# Redesigning an antibody Fv against a SEC-C motif-containing protein

The surface this antibody covers centres on a strand of the target and the loop leading into it, where hydrophobic side chains sit beside arginines. A glycine-rich turn and nearby tyrosines complete the site. The target is a SEC-C motif-containing protein from Nonomuraea, possibly a single domain of it.

Target sequence: MQEWEPYVQYGMLRVRETSCCGEYEWCCEGGLYFVLRHNGEGYEATPRRRYADARPVWEALIRTHRHTFSR

Starting Fv: VH: QVQLVQSGAEVKKPGSSVKVSCKASGGSFTSSGIHISWVRQAPGQGLEWMGGIKPLLRTPNYAQKFQGRVTITADESTSTAYMELSSLRSEDTAVYYCARHDFLDDRNVWGQGTTVTVSS VL: DIQMTQSPSSVSTSVGDRVTITCRASQDISDDLAWYQQKPGKAPKLLIYDADSLQSGVPSRFSGSGSGTDFTLTISTLQPEDFATYYCQQLYSKPPTFGGGTKVDIK

Co-folded model of the target and the binder:
């Protein structure tokens, strides 16, 4: 199962939060939420979902993400 | 305290092109939350969105009305966005604004406007 | 394109009055709506984002409400500096269209 898809912009991309190092971005677009990342060649996104279904994905990603002390 | 400064007023003949610049100072142009829009306002009329760009994605988008006549670009190294409108007509006479919205902190800043007059 | 219908197109009013401006979207736009104020010869200024969130530095007499298709900007006690034209804009889908504007004039 693919966790990430190539990002295709359908609406006004709104980046609302970033992880401590900026690797992950919490996004809203057209009333749906997802996580965005850059894979070196382009942006990838998690499946677009309502807030309640998307938020745990974000929280899991930032919890397993290595933290830097200062930003 | 970011400011957007636009290029000066222009008088153009029908059929020509105009390129308006929008330079950011006092703030980041490369923040992932930043979106640049171009909005015009004809004399006595309302606001009309023409197109925009998220600088980091480099993929502009355009209102259907302007598709094929407008080109929007951004130069991150100089913190400058550009809008070029071709095949000008008298109906294109308007004030052209750039606007920067940072969706991370919801700060919104507009340039001072650039008056473009298209007359024979 | 999502059509934004703003009403009234103008209103004549007095300092101290309550002013209500509405904006209707042609489809559900969730809460992805912004309100702007524009004075003659000046660029627009953001007042409200996400339908009801007040921009930093904007007086609390301004408030926004609504979701889905029907939205309202309210000025609870109009001040002399509030005579201006007000616009809504949907940020739900491309293109992010504006309403036609509401001019608030002195009576």
């Amino acid at each position: 199962m693919q966790e990430w898809e190539p990002y295709v912009q359908y609406g006004m991309l709104r980046v609302r939060e970033t992880s401590c190092c900026g690797e992950y971005e919490w996004c809203c677009e057209g009333g749906l939420y997802f996580v965005l990342r850059h894979n070196g060649e382009g942006y990838e996104a998690t499946p677009r979902r309502r807030y309640a279904d998307a938020r745990p994905v974000w929280e899991a990603l930032i919890r397993t993400h290595r933290h830097t002390f200062s930003r | 305290q970011v400011q957007l400064v636009q290029s000066g007023a222009e008088v153009k003949k029908p059929g020509s092109s105009v390129k308006v610049s929008c330079k950011a100072s006092g703030g980041s142009f490369t923040s992932s939350g930043i979106h640049i829009s171009w909005v015009r306002q004809a004399p006595g009329q309302g606001l009309e969105w023409m197109g925009g760009i998220k600088p980091l994605l480099r993929t502009p988008n355009y209102a259907q009305k302007f598709q094929g006549r407008v080109t929007i670009t951004a130069d991150e190294s100089t913190s400058t966005a550009y809008m070029e409108l071709s095949s000008l007509r008298s109906e294109d006479t308007a004030v052209y604004y750039c606007a920067r919205h940072d969706f991370l902190d919801d700060r919104n800043v507009w340039g001072q406007g650039t008056t473009v007059t298209v007359s024979s | 394109d999502i059509q934004m219908t703003q009403s009234p197109s103008s209103v004549s009013t007095s300092v101290g009055d309550r002013v209500t401006i509405t904006c209707r979207a042609s489809q559900d736009i969730s809460d992805d709506l912004a309100w702007y104020q524009q004075k003659p010869g000046k660029a627009p200024k953001l007042l409200i984002y996400d339908a009801d969130s007040l921009q930093s530095g904007v007086p609390s007499r301004f408030s926004g409400s609504g979701s889905g298709t029907d939205f309202t900007l309210t000025i609870s006690t109009l001040q002399p500096e509030d005579f201006a034209t007000y616009y809504c804009q949907q940020l739900y889908s491309k293109p992010p269209t504006f309403g036609g504007g509401t001019k608030v004039d002195i009576k």

Every structure and binding effect here comes from computation, not experiment.

Heavy-chain residues carry the prefix H:, light-chain residues L:, and target residues none. Numbering runs sequentially along each chain. Each mutant is compared with the template, the best design up to that point.

## L:Asp32→Tyr

What happens when an aromatic ring replaces this CDR-L1 acid?

Result: Predicted affinity falls. L:Asp32 forms a salt bridge with Arg14, which tyrosine cannot do, and the ring may also be too bulky here. The mutant has no reliable pose to test that idea against.

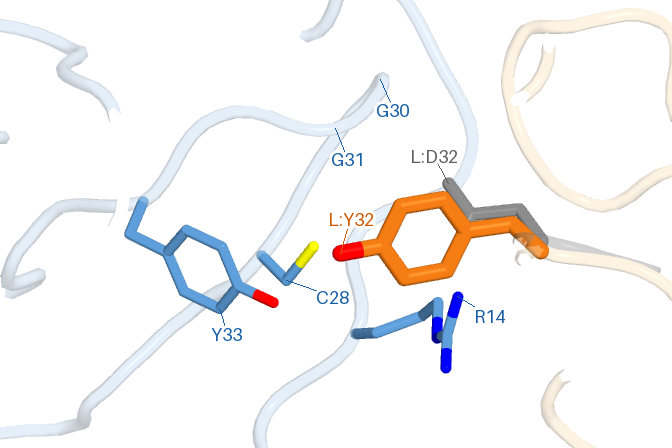
L:Asp32→Tyr laid onto the template's pose near Arg14, Gly30 and Gly31, with the old side chain gray, the new one orange and target residues blue. In every panel, a dashed line is a polar contact in that particular model; the text counts only contacts that most of the models share.

## H:Ser32→Asp/H:His35→Ile/H:Leu57→Ser/L:Pro96→Phe

How does the Fv respond to substitutions across CDR-H1, CDR-H2 and CDR-L3?

Result: The mutant comes out behind in the prediction. In the template, H:Ser32 hydrogen-bonds to Glu25, H:His35 and L:Pro96 rest against Met12, and H:Leu57 meets Tyr7 and Tyr43. The new pose is uncertain. An aspartate might repel Glu25, but no single substitution can be blamed.

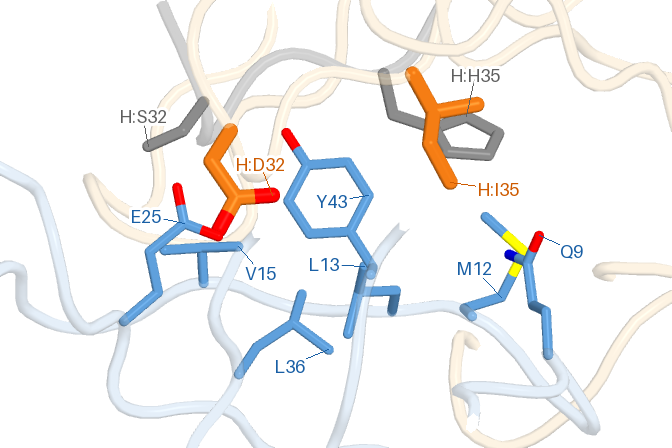
H:Ser32→Asp and H:His35→Ile laid onto the template's pose near Met12, Val15 and Glu25.

## H:Leu57→Lys

Does lysine suit this CDR-H2 position?

Result: Predicted affinity drops. Leucine lies against the rings of Tyr7 and Tyr43, while the lysine mutant cannot be placed with confidence. This patch probably prefers an uncharged, hydrophobic partner.

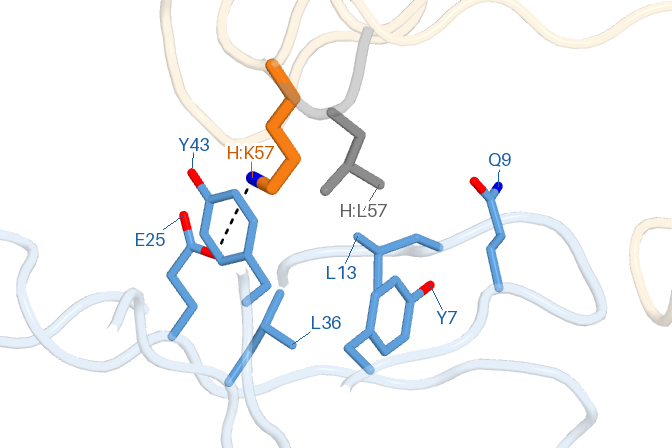
H:Leu57→Lys with Tyr7, Leu13 and Tyr43.

## L:Tyr92→Phe

What does removing this CDR-L3 hydroxyl do?

Result: Predicted affinity holds level, and the template stays. Tyrosine contacts Gly30 and hydrogen-bonds to its backbone. Phenylalanine bonds to Gly30 through its own backbone and lies over Gly30 and Gly31, while L:Asp32 adds packing against Arg14. The hydroxyl seems dispensable.

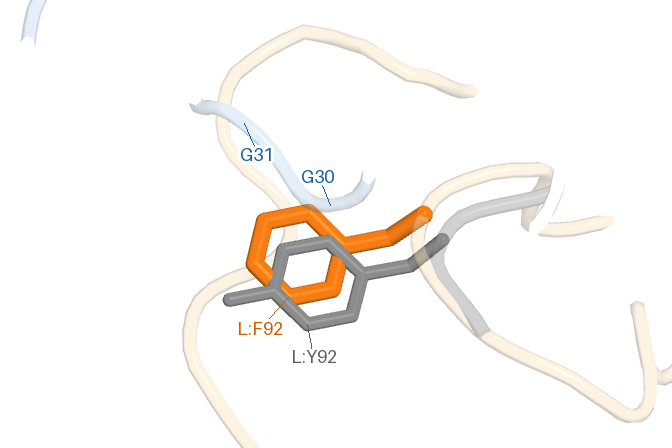
L:Tyr92→Phe with Gly30 and Gly31.

## H:Phe103→Trp

How does a larger ring fare in CDR-H3?

Result: It comes out behind in the prediction. H:Phe103 lies against Arg14, and aromatic rings often pair well with arginine. Tryptophan may be too large for the space, though no dependable pose shows this.

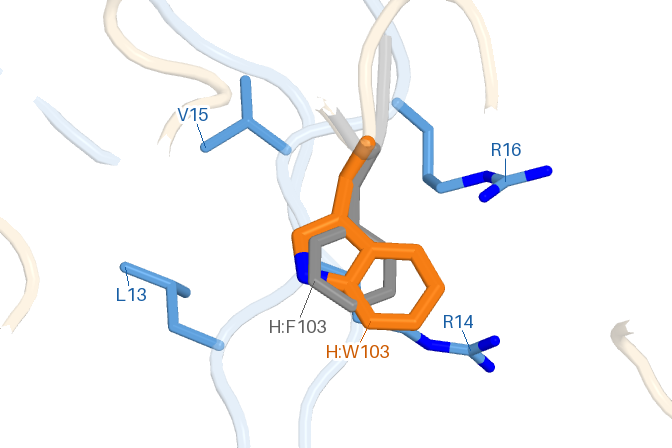
H:Phe103→Trp with Arg14, Val15 and Arg16.

## H:Leu104→Ile

What follows from moving a side-chain branch in CDR-H3?

Result: Predicted affinity rises, making this mutant the template. Leucine runs along Val15, Arg16, Glu17 and Thr18, with a backbone hydrogen bond to Val15. Isoleucine keeps only the packing against Val15 and Arg16. Elsewhere, L:Asp32 gains packing with Arg14 and L:Lys94 with Met12. The loop's own contacts do not explain the gain, though a β-branched residue may favor a helpful conformation.

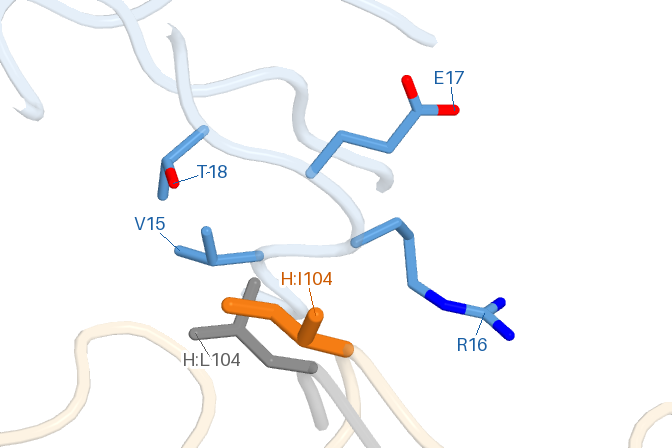
H:Leu104→Ile with Val15, Arg16, Glu17 and Thr18.

## H:Lys54→His

How does histidine compare with lysine in CDR-H2?

Result: Histidine comes out ahead in the prediction and is carried forward. Both residues rest on Leu13, so the contacts offer no explanation. A compact, mostly neutral ring may suit that hydrophobic neighbour better than a flexible, charged chain.

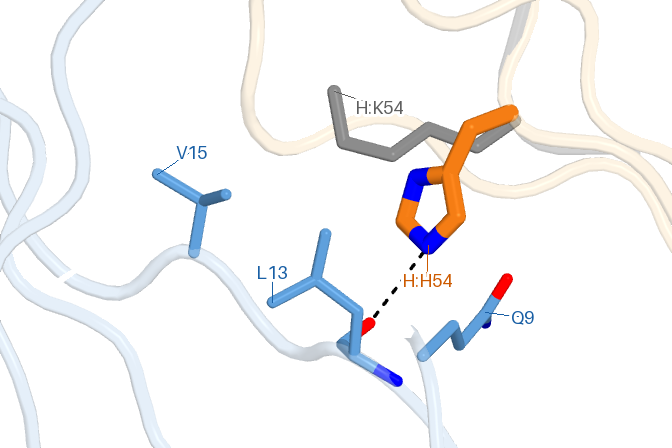
H:Lys54→His with Gln9, Leu13 and Val15.

## L:Asp32→Ile/L:Leu91→Phe

What comes of making CDR-L1 more hydrophobic while enlarging a CDR-L3 residue?

Result: Predicted affinity rises, and both substitutions enter the template. L:Ile32 gives up the salt bridge to Arg14 but still presses against it. L:Phe91 settles onto Met12 and Arg14, which leucine only grazes, while L:Tyr92 loses touch with Gly31. Added nonpolar contact may outweigh the lost charge pair, but the two effects cannot be separated.

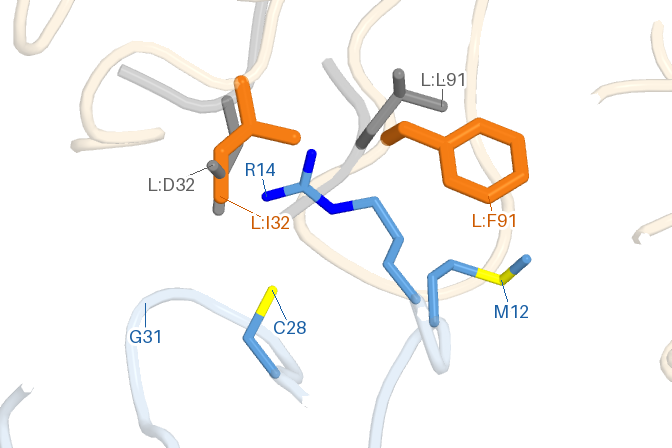
L:Asp32→Ile and L:Leu91→Phe with Met12 and Arg14.

## H:Ser32→Gly/L:Phe91→Glu

What happens with glycine in CDR-H1 and an acid in CDR-L3?

Result: Predicted affinity falls sharply. Glycine loses serine's hydrogen bond to Glu25 and hardly reaches Val15, and H:Ile104 also leaves Val15. Glutamate only brushes Met12 and forms no salt bridge with Arg14, replacing a ring that contacts both. Either substitution could be responsible.

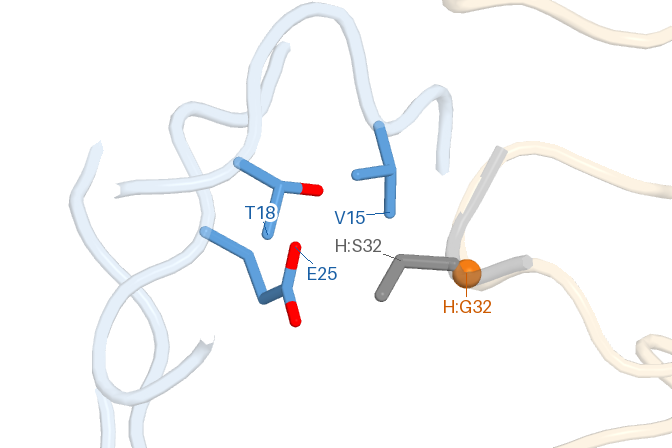
H:Ser32→Gly with Val15, Thr18 and Glu25.

## H:Pro55→Gly/H:Leu57→Ile

What does a more flexible CDR-H2 with a different branched residue do?

Result: The prediction is about even, so neither substitution is kept. H:Pro55 and its replacement make no lasting target contact. Isoleucine covers Tyr7, Leu13 and Tyr43 as leucine does, and H:His54 additionally reaches Val15.

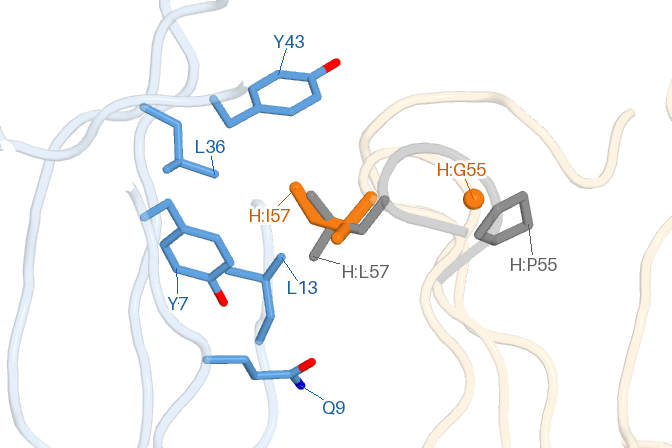
H:Pro55→Gly and H:Leu57→Ile with Tyr7, Leu13 and Tyr43.

## H:Leu57→Ile/H:Asp105→Leu/L:Ser30→Asp/L:Pro95→Ile

How does that isoleucine fare alongside substitutions in CDR-H3, CDR-L1 and CDR-L3?

Result: The mutant comes out ahead in the prediction and becomes the template. H:Ile57 keeps leucine's partners. L:Asp30 hydrogen-bonds to the Gly31 backbone, where serine has no steady contact. Positions H:105 and L:95 make no lasting contact before or after.

Neighbours shift too. The backbone of H:Leu56 bonds to Tyr43, and those of L:Tyr92 and L:Ser93 pair with the Met12 backbone. In exchange, L:Tyr92 loses its backbone bond to Gly30, L:Phe91 leaves Arg14 and L:Lys94 leaves Met12. Removing the proline may let CDR-L3 realign, but credit belongs to the set.

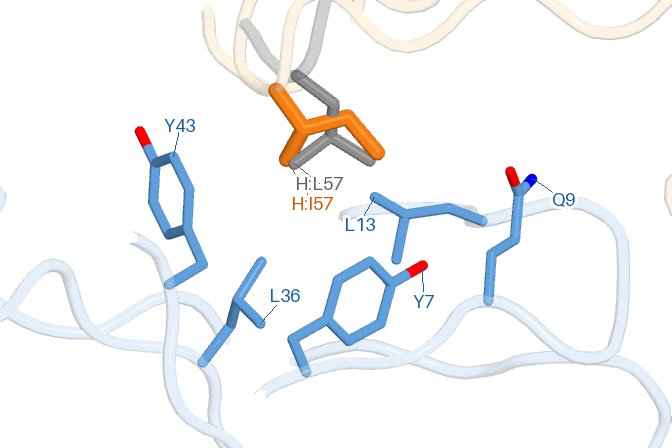
H:Leu57→Ile with Tyr7, Leu13 and Tyr43.

## H:Phe103→Lys/L:Tyr92→Gln

What if polar chains replace a ring in each CDR3?

Result: Predicted affinity falls steeply. In the template, H:Phe103 lies on Arg14 and bonds to Arg16 through its backbone, while L:Tyr92 engages Met12 and Gly30. No trustworthy pose emerges for the mutant. Lysine may be repelled by the arginines, although glutamine could share the blame.

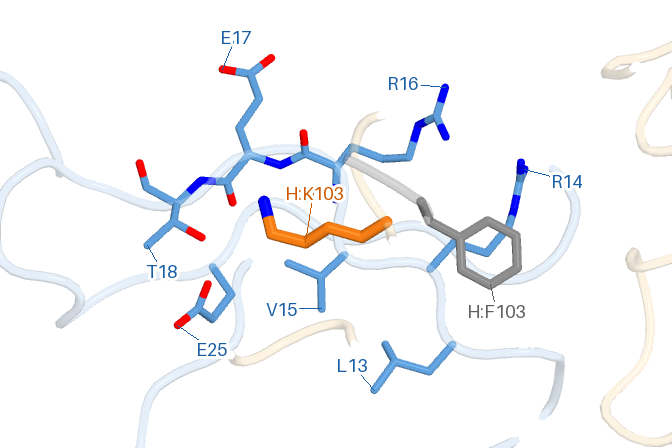
H:Phe103→Lys laid onto the template's pose near Arg14, Val15 and Arg16.

## H:Leu56→Met/H:Phe103→Leu/H:Asp106→Tyr/L:Tyr92→Asn

What is the effect of changing CDR-H2 and both CDR3 loops together?

Result: The mutant comes out far behind in the prediction. H:Met56 still touches Tyr43 but loses the backbone bond. H:Leu103 contacts Met12 and Arg14 without bonding to Arg16. H:Tyr106 forfeits the Arg16 salt bridge and merely skims Arg14, and L:Asn92 loses its hold on Met12 and Gly30. H:Ile57, H:Ile104 and L:Asp30 also let go of Tyr43, Arg16 and Gly31, respectively. The losses are too widespread to assign to one substitution.

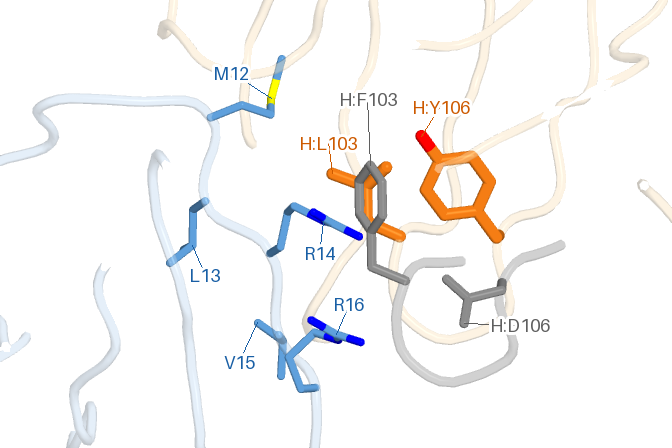
H:Phe103→Leu and H:Asp106→Tyr with Met12, Arg14 and Arg16.

## L:Tyr92→His

How does a smaller, polar ring behave in CDR-L3?

Result: Predicted affinity is essentially unchanged, and tyrosine stays. Histidine preserves the backbone pairing with Met12 and the packing against Gly30, and adds a hydrogen bond to the Gly30 backbone. As with phenylalanine, a flat ring seems sufficient.

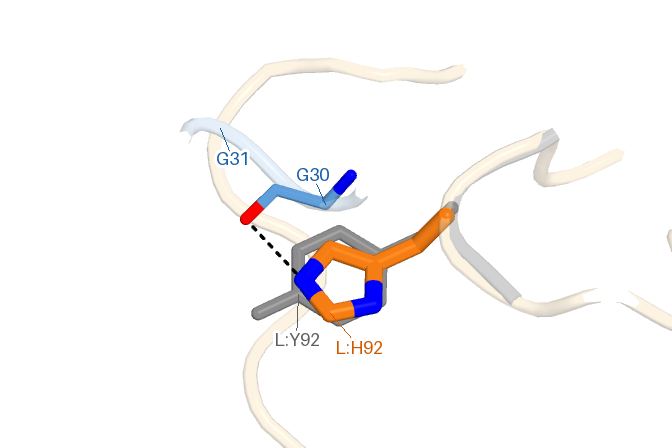
L:Tyr92→His with Gly30 and Gly31.

## H:Ser32→Pro/H:Phe103→Leu

What do proline in CDR-H1 and leucine in CDR-H3 do together?

Result: Predicted affinity declines. Proline touches Val15 and Glu25 but lacks serine's hydrogen bond to the acid. Leucine keeps phenylalanine's contacts with Arg14 and Arg16. H:Asp106 gains a salt bridge with Arg14, while L:Asp50 loses one with Arg16 and L:Ser93 unpairs from Met12. The missing hydroxyl, the missing ring or both may be the cause.

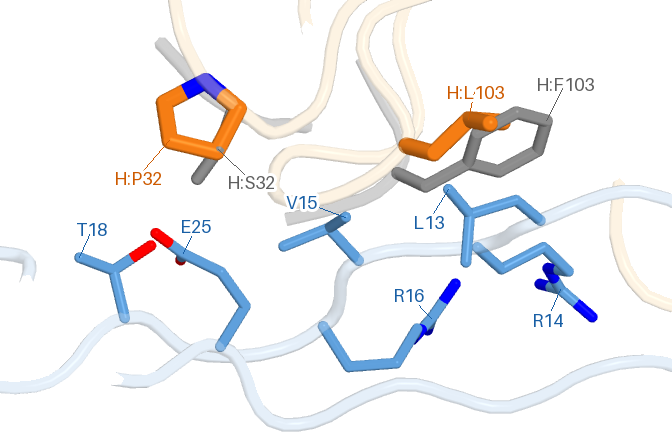
H:Ser32→Pro and H:Phe103→Leu with Arg14, Val15, Arg16 and Glu25.

## H:Phe103→Asp/L:Asp30→Thr/L:Ile32→Gln/L:Ser93→Val

How does an acid in CDR-H3 fare with substitutions in CDR-L1 and CDR-L3?

Result: This mutant comes out behind in the prediction. H:Asp103 keeps phenylalanine's contacts but forms no salt bridge. L:Gln32 trades packing against Arg14 for a hydrogen bond and lies on Gly30 and Gly31. L:Thr30 and L:Val93 lose the bonds to Gly31 and Met12, respectively. H:Leu56 no longer bonds to Tyr43, H:Ile57 shifts from Tyr43 to Gln9, and H:Ser32 leaves Val15, though L:Phe91 regains Arg14. The lost hydrogen bonds plausibly outweigh the gains.

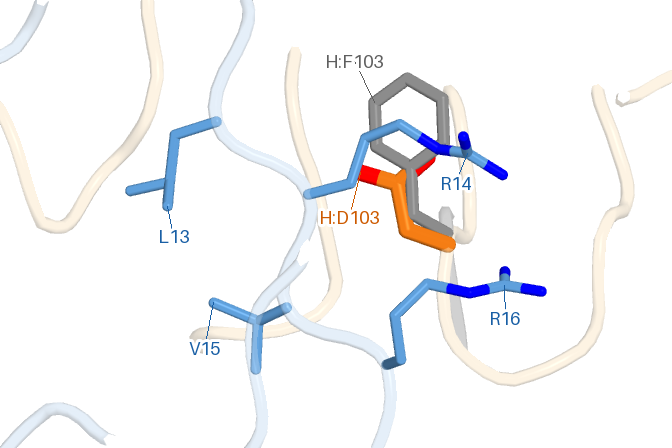
H:Phe103→Asp with Arg14, Val15 and Arg16.

## H:Ile57→Leu/L:Ile32→Val/L:Tyr92→Trp/L:Ser93→Gly

What follows from reshaping side chains in CDR-H2, CDR-L1 and CDR-L3?

Result: The prediction shows no real difference, so the template stands. H:Leu57 keeps Tyr7 and Leu13 but not Tyr43, and L:Val32 keeps Arg14 but not Gly30. L:Trp92 still covers Gly30, and both it and L:Gly93 retain the backbone pairing with Met12. L:Lys94 adds a bond to the Gln9 backbone. Small losses and gains may cancel.

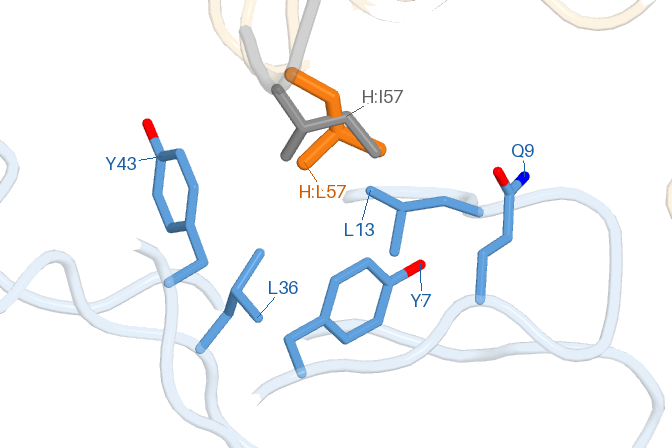
H:Ile57→Leu with Tyr7, Leu13 and Tyr43.

## H:Thr59→Lys

What does a positive charge do at this CDR-H2 position?

Result: Predicted affinity stays about the same, and the substitution is not kept. Threonine and lysine each only graze Gln9, suggesting a peripheral position.

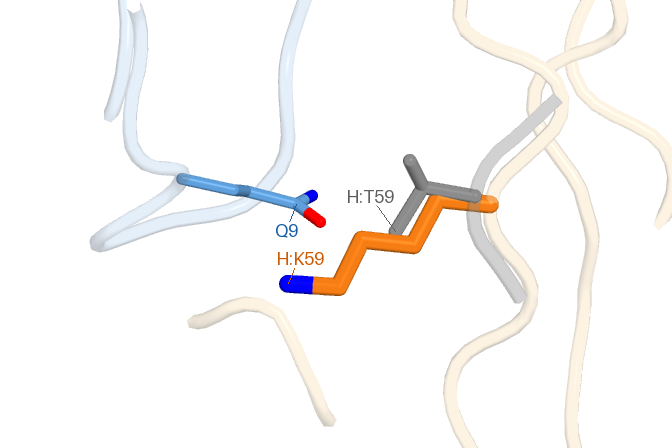
H:Thr59→Lys with Gln9.

## The best design

The best design carries H:Lys54→His/H:Leu57→Ile/H:Leu104→Ile/H:Asp105→Leu/L:Ser30→Asp/L:Asp32→Ile/L:Leu91→Phe/L:Pro95→Ile. It comes out far ahead of the starting Fv in the prediction, with a confidently modelled interface.

Final Fv: VH: QVQLVQSGAEVKKPGSSVKVSCKASGGSFTSSGIHISWVRQAPGQGLEWMGGIHPLIRTPNYAQKFQGRVTITADESTSTAYMELSSLRSEDTAVYYCARHDFILDRNVWGQGTTVTVSS VL: DIQMTQSPSSVSTSVGDRVTITCRASQDIDDILAWYQQKPGKAPKLLIYDADSLQSGVPSRFSGSGSGTDFTLTISTLQPEDFATYYCQQFYSKIPTFGGGTKVDIK

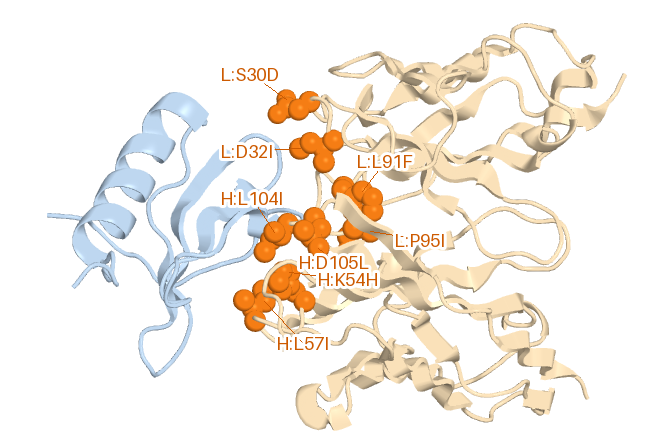
The final complex, with the target pale blue, the binder pale orange and side chains that differ from the start as orange spheres.

## What this target wants

The predictions favor close, largely nonpolar packing from Met12 to Arg16. H:His35, L:Phe91 and L:Pro96 surround Met12, H:His54 meets Leu13, H:Phe103 and L:Ile32 flank Arg14, and H:Ile104 covers Val15 and Arg16. Of these, only histidine at H:54 and isoleucine at H:104 show predicted gains on their own. The Tyr7 and Tyr43 patch takes leucine or isoleucine at H:57, and Gly30 accepts a range of aromatic rings at L:92.

The favored design also keeps specific polar contacts. L:Asp50 and H:Asp106 pair with the arginines, H:Ser32 bonds to Glu25, L:Asp30 bonds to Gly31, and the CDR-L3 backbone runs along Met12.

The predictions disfavor tyrosine at L:32, lysine at H:57 and tryptophan at H:103. Mutants that replace H:Ser32 or remove the ring at H:103, L:91 or L:92 also fall behind, though always alongside other substitutions. Even next to the arginines, the predictions favor keeping those rings over the acids tried at H:103 and L:91.